# Mutating a nanobody against an ArsR family regulator

The starting design is a nanobody that sits against the strands of an ArsR family transcriptional regulator from Candidatus Hadarchaeia, with its CDR3 loop reaching over to a helix. All structures and binding effects here come from computer prediction, and none from laboratory measurement.

Target: MDEISMIHEAAKILGIKSTGKRILDLLVRTEKRLTVAEIVAGTKRSERAVKEHLKRLVDLKLVQREISVTERGRLAYRYFRLHSDDFLKAVKREVLRRLHKLKKSRGEN

Starting nanobody: QVQLQESGGGLVQAGGSLRLSCAASGTFFSGRAAGWYRQAPGKQREWVAGISPSGRTLYADFVKGRFTISRDNAKNTVFLQMNSLKPEDTAVYYCNRLQPDGDPDEGPWGKGTQVTVSS

Predicted complex (target, then binder):
């Protein structure tokens, strides 16, 4: 299975669709560190949708970010892909977290 | 209401040092990247330095290793150690935090702290 196919299957497992999938594809395909504005341009999705999906992807540890500076000299985040091994670790972690949450809900009785 | 207080500025001779502090109320900097900015009379505010929540640092090119940004998360405080100061560093210095989504910083802004470097 190639890397793009692996990412698509992992996104499907976690219910990541539409804008989130486009963001992952963009970051993997370009291998660049992109600002929100660059991701909006590259995905052709609304800024609001991009911000919402980026927050979720970072929270899930499927996308990383770092502080950076724009060409206009402003402080901003840049978002970038994980390497395949780290991406799979993050997917596994999230699947296990969801399963543990389900077991905990039943075990509280 | 969040309050920011920049301090530590003053008059210093070229080549001298100052340490700026930025204390914030509440949890203003908690989990957020923070930065220092400066504004000289008649110029636009410009970014000087940034620090991530984990402590990774980034500096504007003009800093050339002369300044060091740091943070104390327990005290909700950000610092700027300024060495080898030049007259060109004369400005009002401000601190702030990066928005959660990575948009450019917007207020609130404090009053700033004046740094004046004499030749």
């Amino acid at each position: 299975m190639d890397e793009i196919s692996m990412i698509h299957e992992a996104a499907k497992i976690l219910g990541i669709k539409s804008t989130g999938k486009r963001i992952l594809d963009l970051l993997v395909r370009t291998e660049k560190r992109l600002t929100v504005a660059e991701i909006v341009a590259g995905t052709k999705r609304s800024e609001r949708a991009v911000k919402e999906h980026l927050k979720r992807l970072v929270d899930l540890k499927l996308v990383q970010r770092e502080i950076s500076v724009t060409e206009r000299g402003r402080l901003a985040y840049r978002y970038f892909r994980l390497h395949s091994d780290d991406f799979l670790k993050a997917v596994k972690r999230e699947v296990l977290r969801r399963l543990h949450k389900l077991k905990k809900s039943r075990g509280e009785n | 209401q969040v309050q920011l207080q920049e301090s530590g500025g003053g008059l210093v001779q070229a080549g001298g040092s100052l340490r700026l502090s930025c204390a914030a109320s509440g949890t203003f900097f908690s989990g957020r990247a923070a930065g220092w900015y400066r504004q000289a009379p008649g110029k636009q505010r410009e970014w000087v330095a940034g620090i991530s929540p984990s402590g990774r640092t980034l500096y504007a090119d003009f800093v050339k290793g002369r300044f060091t940004i740091s943070r104390d998360n327990a005290k909700n405080t950000v610092f700027l150690q300024m060495n080898s100061l030049k007259p060109e560093d004369t400005a009002v210095y401000y601190c702030n935090r990066l928005q959660p989504d990575g948009d450019p910083d917007e207020g609130p802004w404090g009053k700033g702290t004046q740094v004046t470097v004499s030749s």

Numbering runs sequentially along each chain. The binder's Ala33 (CDR1) rests on target Tyr77, and its framework Trp47 on target Val69 and Leu75. In CDR3, Asp101 and Asp103 form salt bridges with target Lys51.

Each variant is compared with the parent sequence, the best design so far. Mutations always refer to the binder.

## R56L, L58F and G102L

Could these mutations weaken the interaction? Yes, the prediction is that they do. In CDR2, Arg56 has a salt bridge to target Glu66, which leucine cannot make, and Leu58 lies against target Ile67 and Ser68. CDR3's Gly102 also gains bulk. The variant has no reliable pose, so the cause is uncertain.

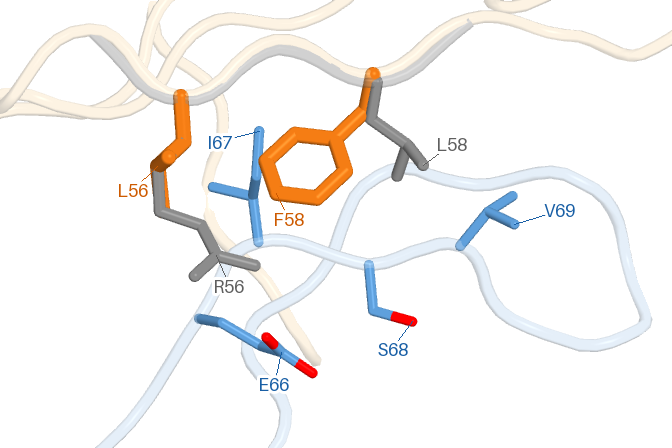
L58F and R56L overlaid on the parent pose near target Glu66, Ile67 and Ser68, with old side chains gray, new ones orange and target residues blue. Throughout, dashed lines are the polar contacts of just the one model drawn; the text counts only contacts that most of the models share.

## A33I, L98N and Q99E

Does this trio reduce binding? No, predicted binding increases, and the variant becomes the parent sequence. Where alanine reaches only target Tyr77, Ile33 also meets Ile67, Leu75 and Ala76. In CDR3, Glu99 gains a salt bridge to target Lys51, while Asn98 gives up leucine's packing on target Leu75, Ala76 and Tyr77. Arg56's salt bridge goes too. The added hydrophobic cover and new charge pair may outweigh the losses, though no mutation can take sole credit.

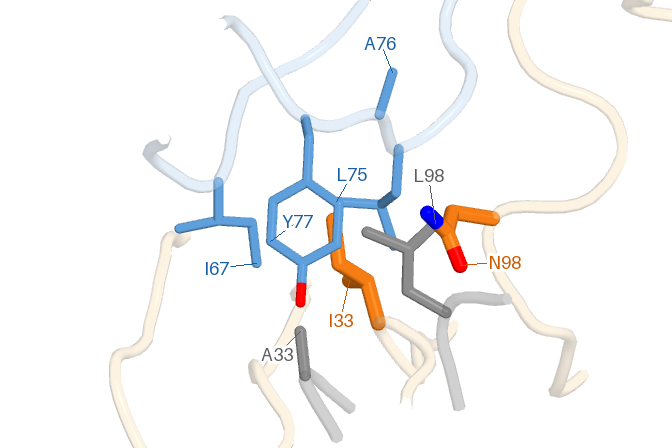
A33I and L98N beside target Ile67, Leu75, Ala76 and Tyr77.

## N96Y, R97W and D101F

Do these CDR3 aromatics improve recognition? No, predicted recognition is far worse. In the parent, Asn96 grazes target Arg74, Arg97 makes a backbone hydrogen bond to it, and Asp101 leans on target Val36. Bulky rings replacing polar side chains might disturb the loop, but there is no dependable pose to check.

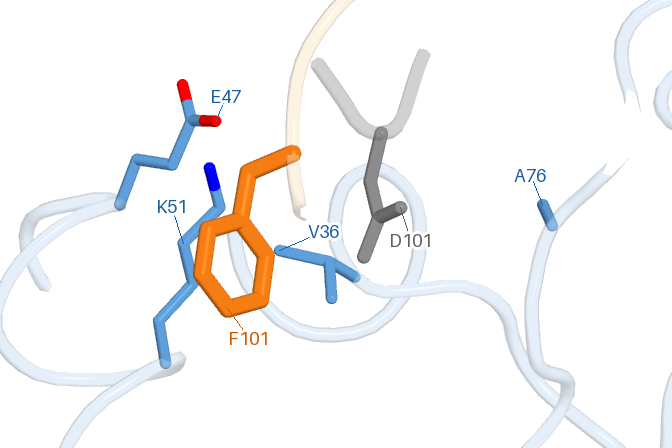
D101F overlaid on the parent pose near target Val36, Glu47 and Lys51.

## N98L, D103E and E106D

Could these mutations weaken the interaction? Yes, a large loss is predicted. Asn98 only brushes target Leu75 through Tyr77, and binder Asp103 and Glu106 only brush target Arg74. The variant finds no convincing pose, and such faint contacts do not explain why.

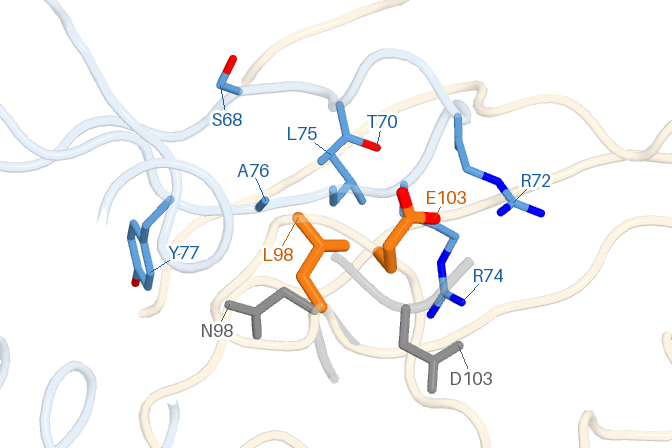
N98L and D103E overlaid on the parent pose near target Arg72, Arg74 and Leu75.

## L58Q, P104D and D105L

Does this combination reduce binding? Yes, sharply in the model, with no trustworthy pose. Glutamine puts a polar group where Leu58 meets target Ile67. In CDR3, the variant removes Pro104, which rests on target Arg72, and Asp105, which forms a salt bridge with it. Any of these could be costly.

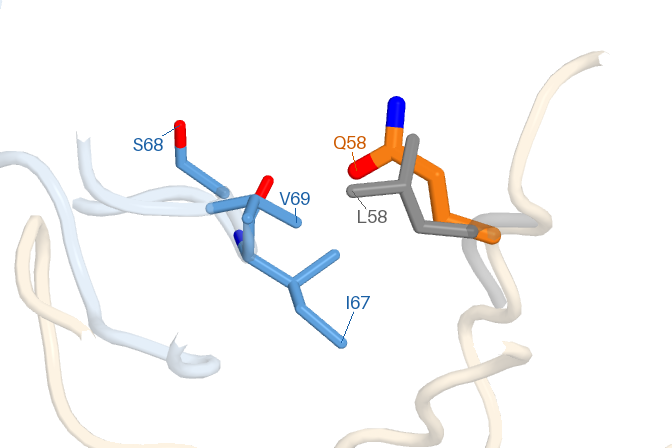
L58Q overlaid on the parent pose beside target Ile67, Ser68 and Val69.

## I33F, G35R and E106M

Do these mutations improve recognition? No, it is expected to worsen greatly. Phenylalanine may be too broad for Ile33's place among target Ile67, Leu75, Ala76 and Tyr77. Arg35 brings a long, charged side chain to a CDR1 position near hydrophobic target Leu75, and Met106 removes a charge near target Arg74. Without a reliable pose, these remain suspicions.

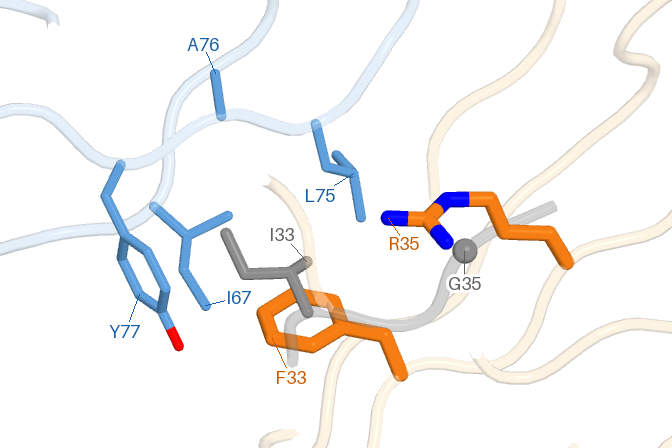
I33F and G35R with target Ile67, Leu75, Ala76 and Tyr77.

## G31S, A34P and G50F

Could these mutations weaken the interaction? Yes, they likely do. Phe50 in CDR2 packs against target Val69 and Leu75, well beyond glycine's light touch, while Ser31 and Pro34 in CDR1 make no lasting contact. The binder shifts: Ile33 leaves target Ala76 and Tyr77, and framework Tyr37 loses its hydrogen bond to the target's Leu75 backbone. The new packing seems a poor trade.

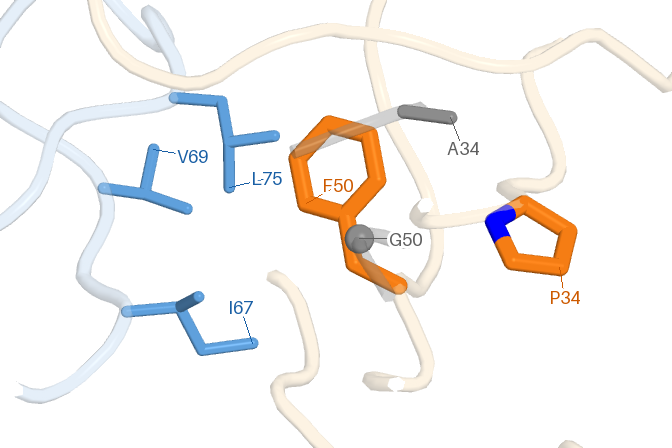
G50F and A34P with target Ile67, Val69 and Leu75.

## I51T, E99D and G102L

Does this set reduce binding? Yes, predicted binding falls steeply, and no clear pose emerges. The shorter Asp99 may struggle to keep Glu99's salt bridge to target Lys51. Binder Ile51 (CDR2) and Gly102 hardly meet the target, so changing them could matter more to the binder's own shape.

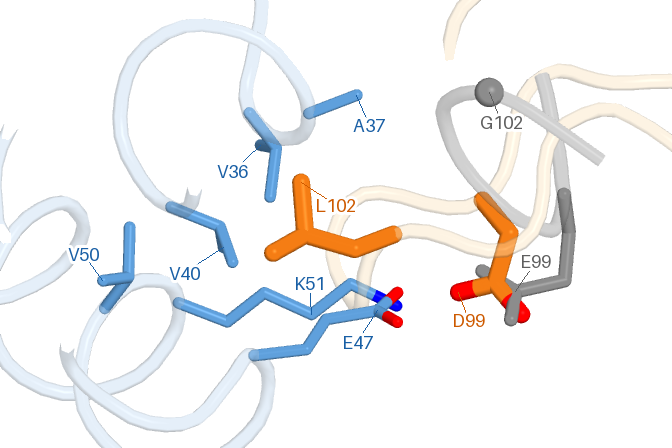
G102L and E99D overlaid on the parent pose near target Val36, Ala37 and Lys51.

## D103E

Does D103E improve recognition? Yes, predicted recognition improves, and this becomes the parent sequence. Asp103 only skims target Arg74, whereas glutamate, one carbon longer, packs on helical target Val36. Binder Asp101 regains its salt bridge to target Lys51, and Asp105 gains a backbone hydrogen bond to target Arg74. A better-seated loop apparently outweighs having Glu103 near the like charge of target Glu47. The earlier loss with D103E therefore probably involves its companions, N98L and E106D.

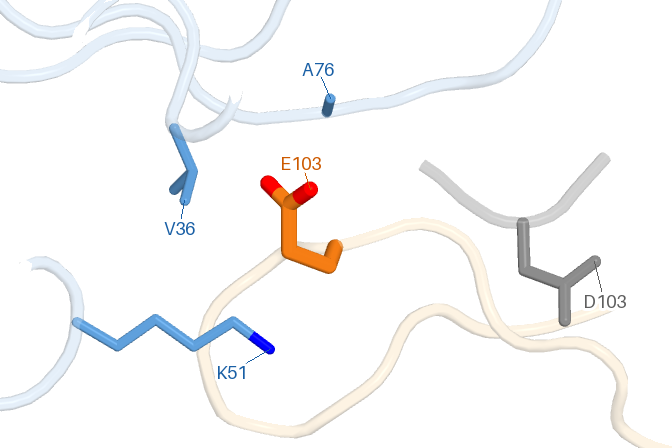
D103E near target Val36, Lys51 and Ala76, with the previous binder overlaid on the new pose.

## N96F

Could N96F weaken the interaction? Yes, the modelled loss is large, with no credible pose. Asn96 has only a glancing contact with target Arg74. Since the tyrosine variant also fares badly, the base of CDR3 may lack room for a ring.

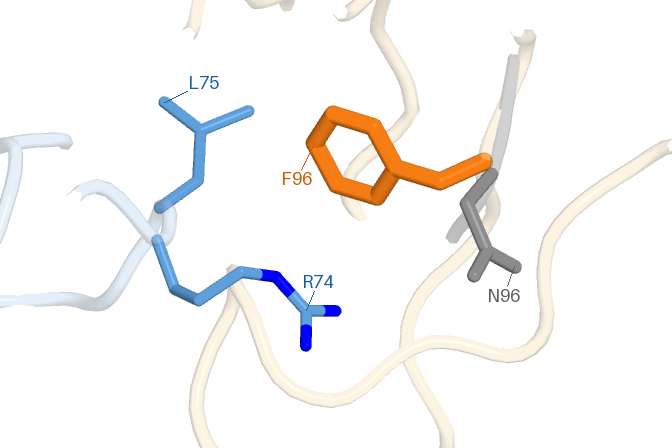
N96F overlaid on the parent pose beside target Arg74 and Leu75.

## I33M, N98L and D105S

Do these mutations reduce binding? Yes, the model predicts a large drop, along with a different pose. Met33 keeps only target Ile67 from isoleucine's broad patch. Leu98 packs on target Ile67 and Leu75, but its side chain cannot supply the hydrogen bond that Asn98 now makes to the Leu75 backbone. Ser105 loses Asp105's link to target Arg74.

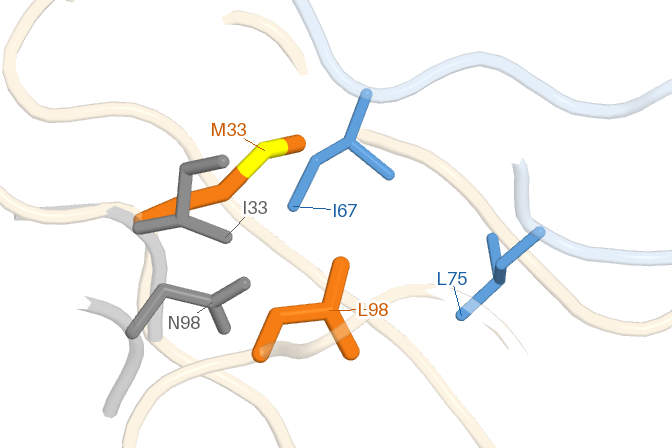
I33M and N98L near target Ile67 and Leu75, with the parent overlaid on the new pose.

## I33L, L58W and D101E

Does this trio improve recognition? No, it worsens in the prediction, and the pose moves. Trp58 reaches target Val69 and Leu75, but Leu33 lets go of target Ala76 and Tyr77. Glu101 abandons the salt bridge to target Lys51 and settles by target Lys55, Val58 and the similarly charged Asp59. Even conservative swaps may upset a close fit.

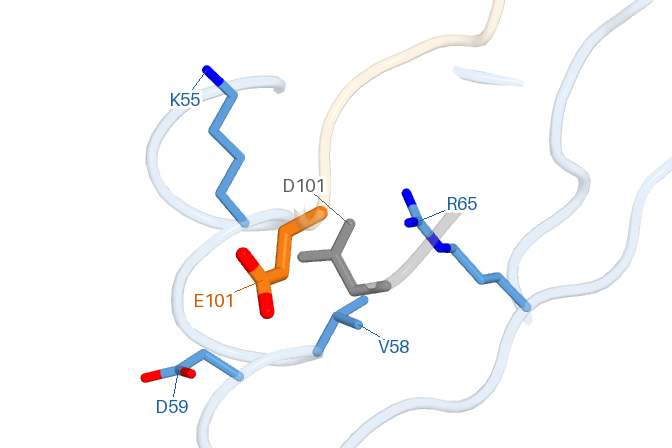
D101E among target Lys55, Val58, Asp59 and Arg65, with the parent overlaid on the new pose.

## I51R

Could I51R weaken the interaction? Yes, it likely weakens it greatly, leaving no dependable pose. Binder Ile51 scarcely meets target Ile67. This position usually points into a nanobody's core, where a charge would be hard to accommodate.

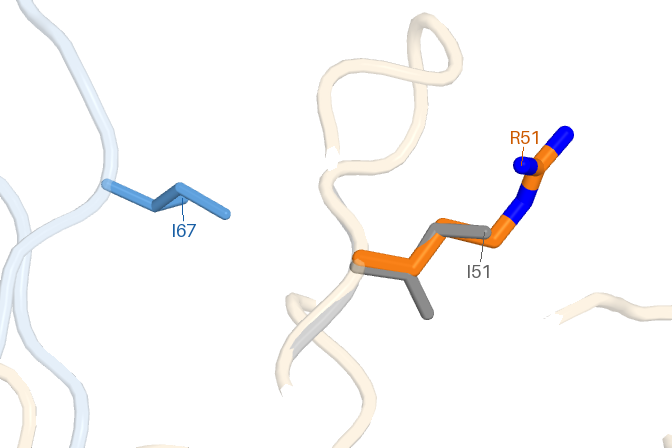
I51R overlaid on the parent pose near target Ile67.

## G35K, R97N and G102T

Do these mutations reduce binding? Yes, computed binding drops sharply. Lys35 presses on target Leu75, which glycine only grazes, while Asn97 and Thr102 make no stable contact. As the binder shifts, Ile33 loses target Ala76 and Tyr77, and Tyr37 loses its packing on target Arg74. Side chains at the former glycines may prevent a close approach.

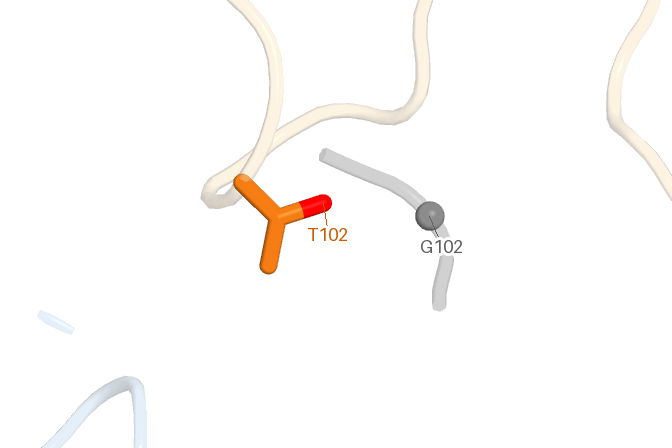
G102T, with the parent overlaid on the new pose and no target residue near enough to draw.

## A34R

Does A34R improve recognition? No, the predicted result is far worse. Ala34 lightly touches target Leu75, and arginine makes no consistent contact. That does little to explain the loss, although this typically inward-facing position may suit a small side chain.

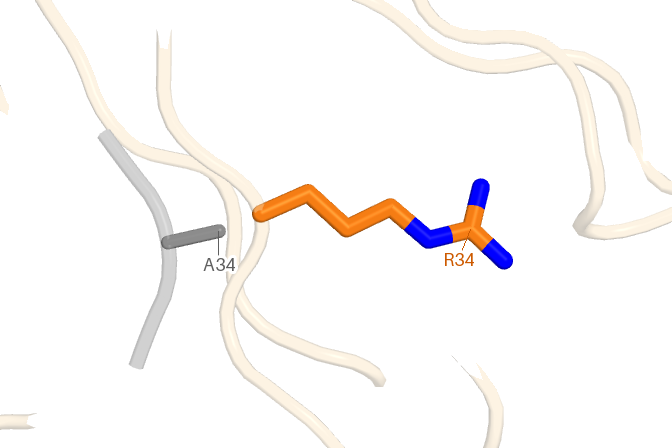
A34R, with no target residue near enough to draw.

## G35V, R56M and D101Q

Could these mutations weaken the interaction? Yes, weaker binding is expected. Val35 and Met56 turn faint contacts into packing on target Leu75 and Ile67, respectively. However, neutral Gln101 gives up the salt bridge to target Lys51 and rests on target Lys55. In the shifted pose, Ile33 also leaves target Leu75 and Ala76, so the extra hydrophobic contact seems insufficient compensation.

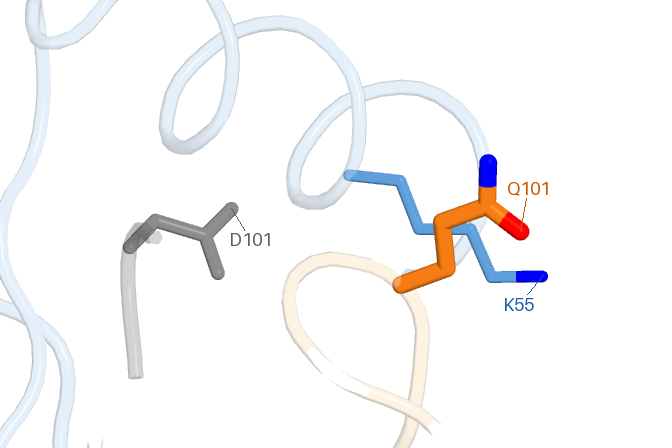
D101Q beside target Lys55, with the parent overlaid on the new pose.

## I51L

Does I51L reduce binding? Yes, by a wide margin in the model. Leucine loses isoleucine's slight contact with target Ile67 and the pose shifts, separating Asn98 from target Leu75 and costing Tyr37 its packing on target Arg74. With the threonine and arginine variants also faring badly, isoleucine's exact shape may help support the binding surface.

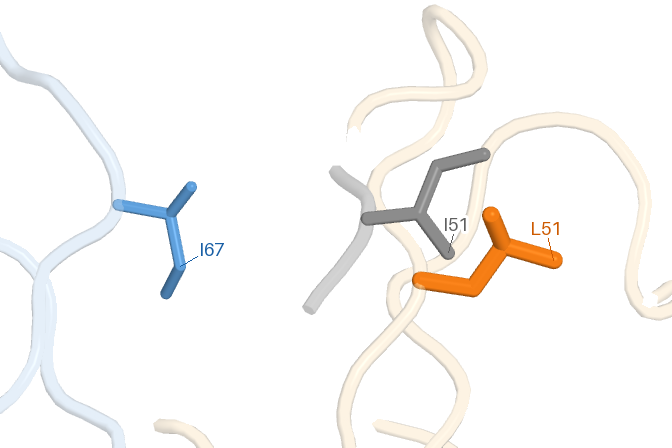
I51L near target Ile67.

## P104A

Does P104A improve recognition? No, predicted recognition falls greatly, with no well-defined pose. Pro104 lies against target Arg74, and its ring restrains the CDR3 backbone. Alanine offers less surface and more flexibility, and either could hurt.

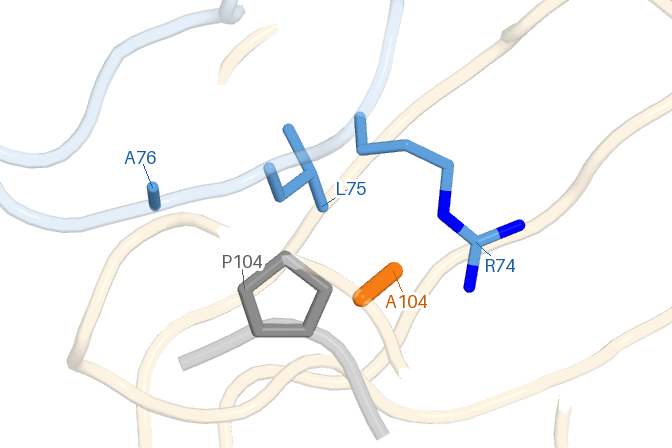
P104A near target Arg74, Leu75 and Ala76.

## L58I

Could L58I weaken the interaction? Unlikely; the model says it should strengthen it, and the mutation is kept. Ile58 retains leucine's contacts with target Ile67 and Ser68 and adds Leu75. Framework Tyr37 and Trp47 also gain packing, on target Leu75 and Gly73, respectively. Branching closer to the backbone seems to improve the fit without adding bulk.

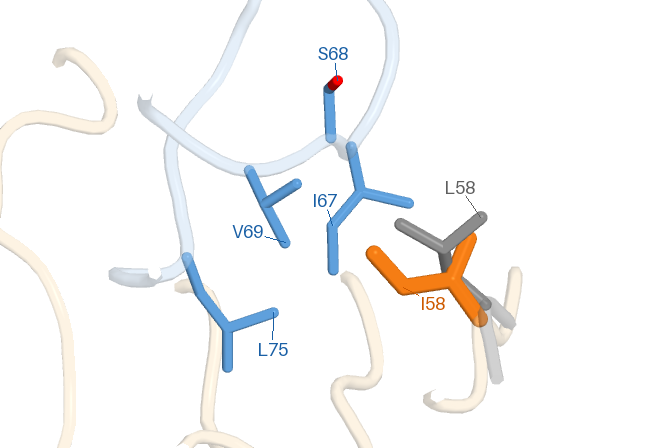
L58I with target Ile67, Ser68, Val69 and Leu75.

## The final design

The best design carries A33I, L58I, L98N, Q99E and D103E. Its predicted binding is far better than the starting design's, and its interface is modelled with confidence.

Final nanobody: QVQLQESGGGLVQAGGSLRLSCAASGTFFSGRIAGWYRQAPGKQREWVAGISPSGRTIYADFVKGRFTISRDNAKNTVFLQMNSLKPEDTAVYYCNRNEPDGEPDEGPWGKGTQVTVSS

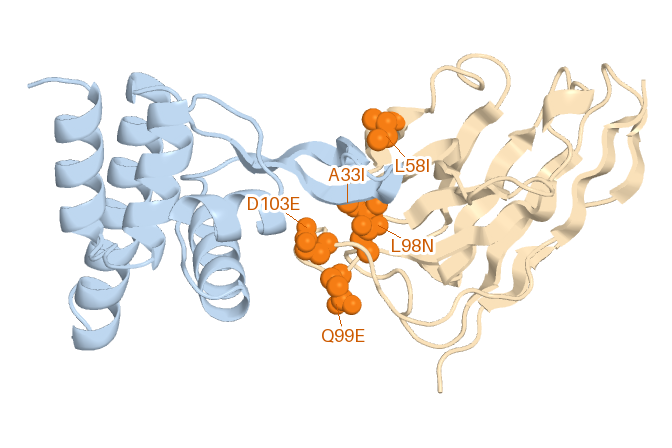
The final complex, with the target pale blue, the binder pale orange and side chains that differ from the start as orange spheres.

## What this target wants from a binder

The predictions favor closely fitted hydrophobic side chains over the target's strands, especially Ile67, Val69, Leu75 and Tyr77. Binder Ile33, Ile58 and Trp47 provide that cover. Polar anchors accompany it: binder Tyr37 and Asn98 hydrogen-bond to the target's Leu75 backbone, and binder Gly102 pairs backbone to backbone with target Tyr77. Target Arg74 takes packing from the rings of binder Tyr37, Pro104 and Trp109.

Toward the helices, the predictions favor an acidic CDR3, with Asp101 pairing with target Lys51 and a glutamate at 103 long enough to rest on target Val36.

They argue against replacing binder Ile51 or Pro104, or putting arginine at 34 or an aromatic ring at 96. Enlarging binder Gly35 or Gly102 and replacing Ile33 or Asp101 also look unfavorable, although those changes appear only in combinations. New contacts seem worth having when they preserve the existing anchors, since every variant that shifts the pose away from them is predicted to bind worse.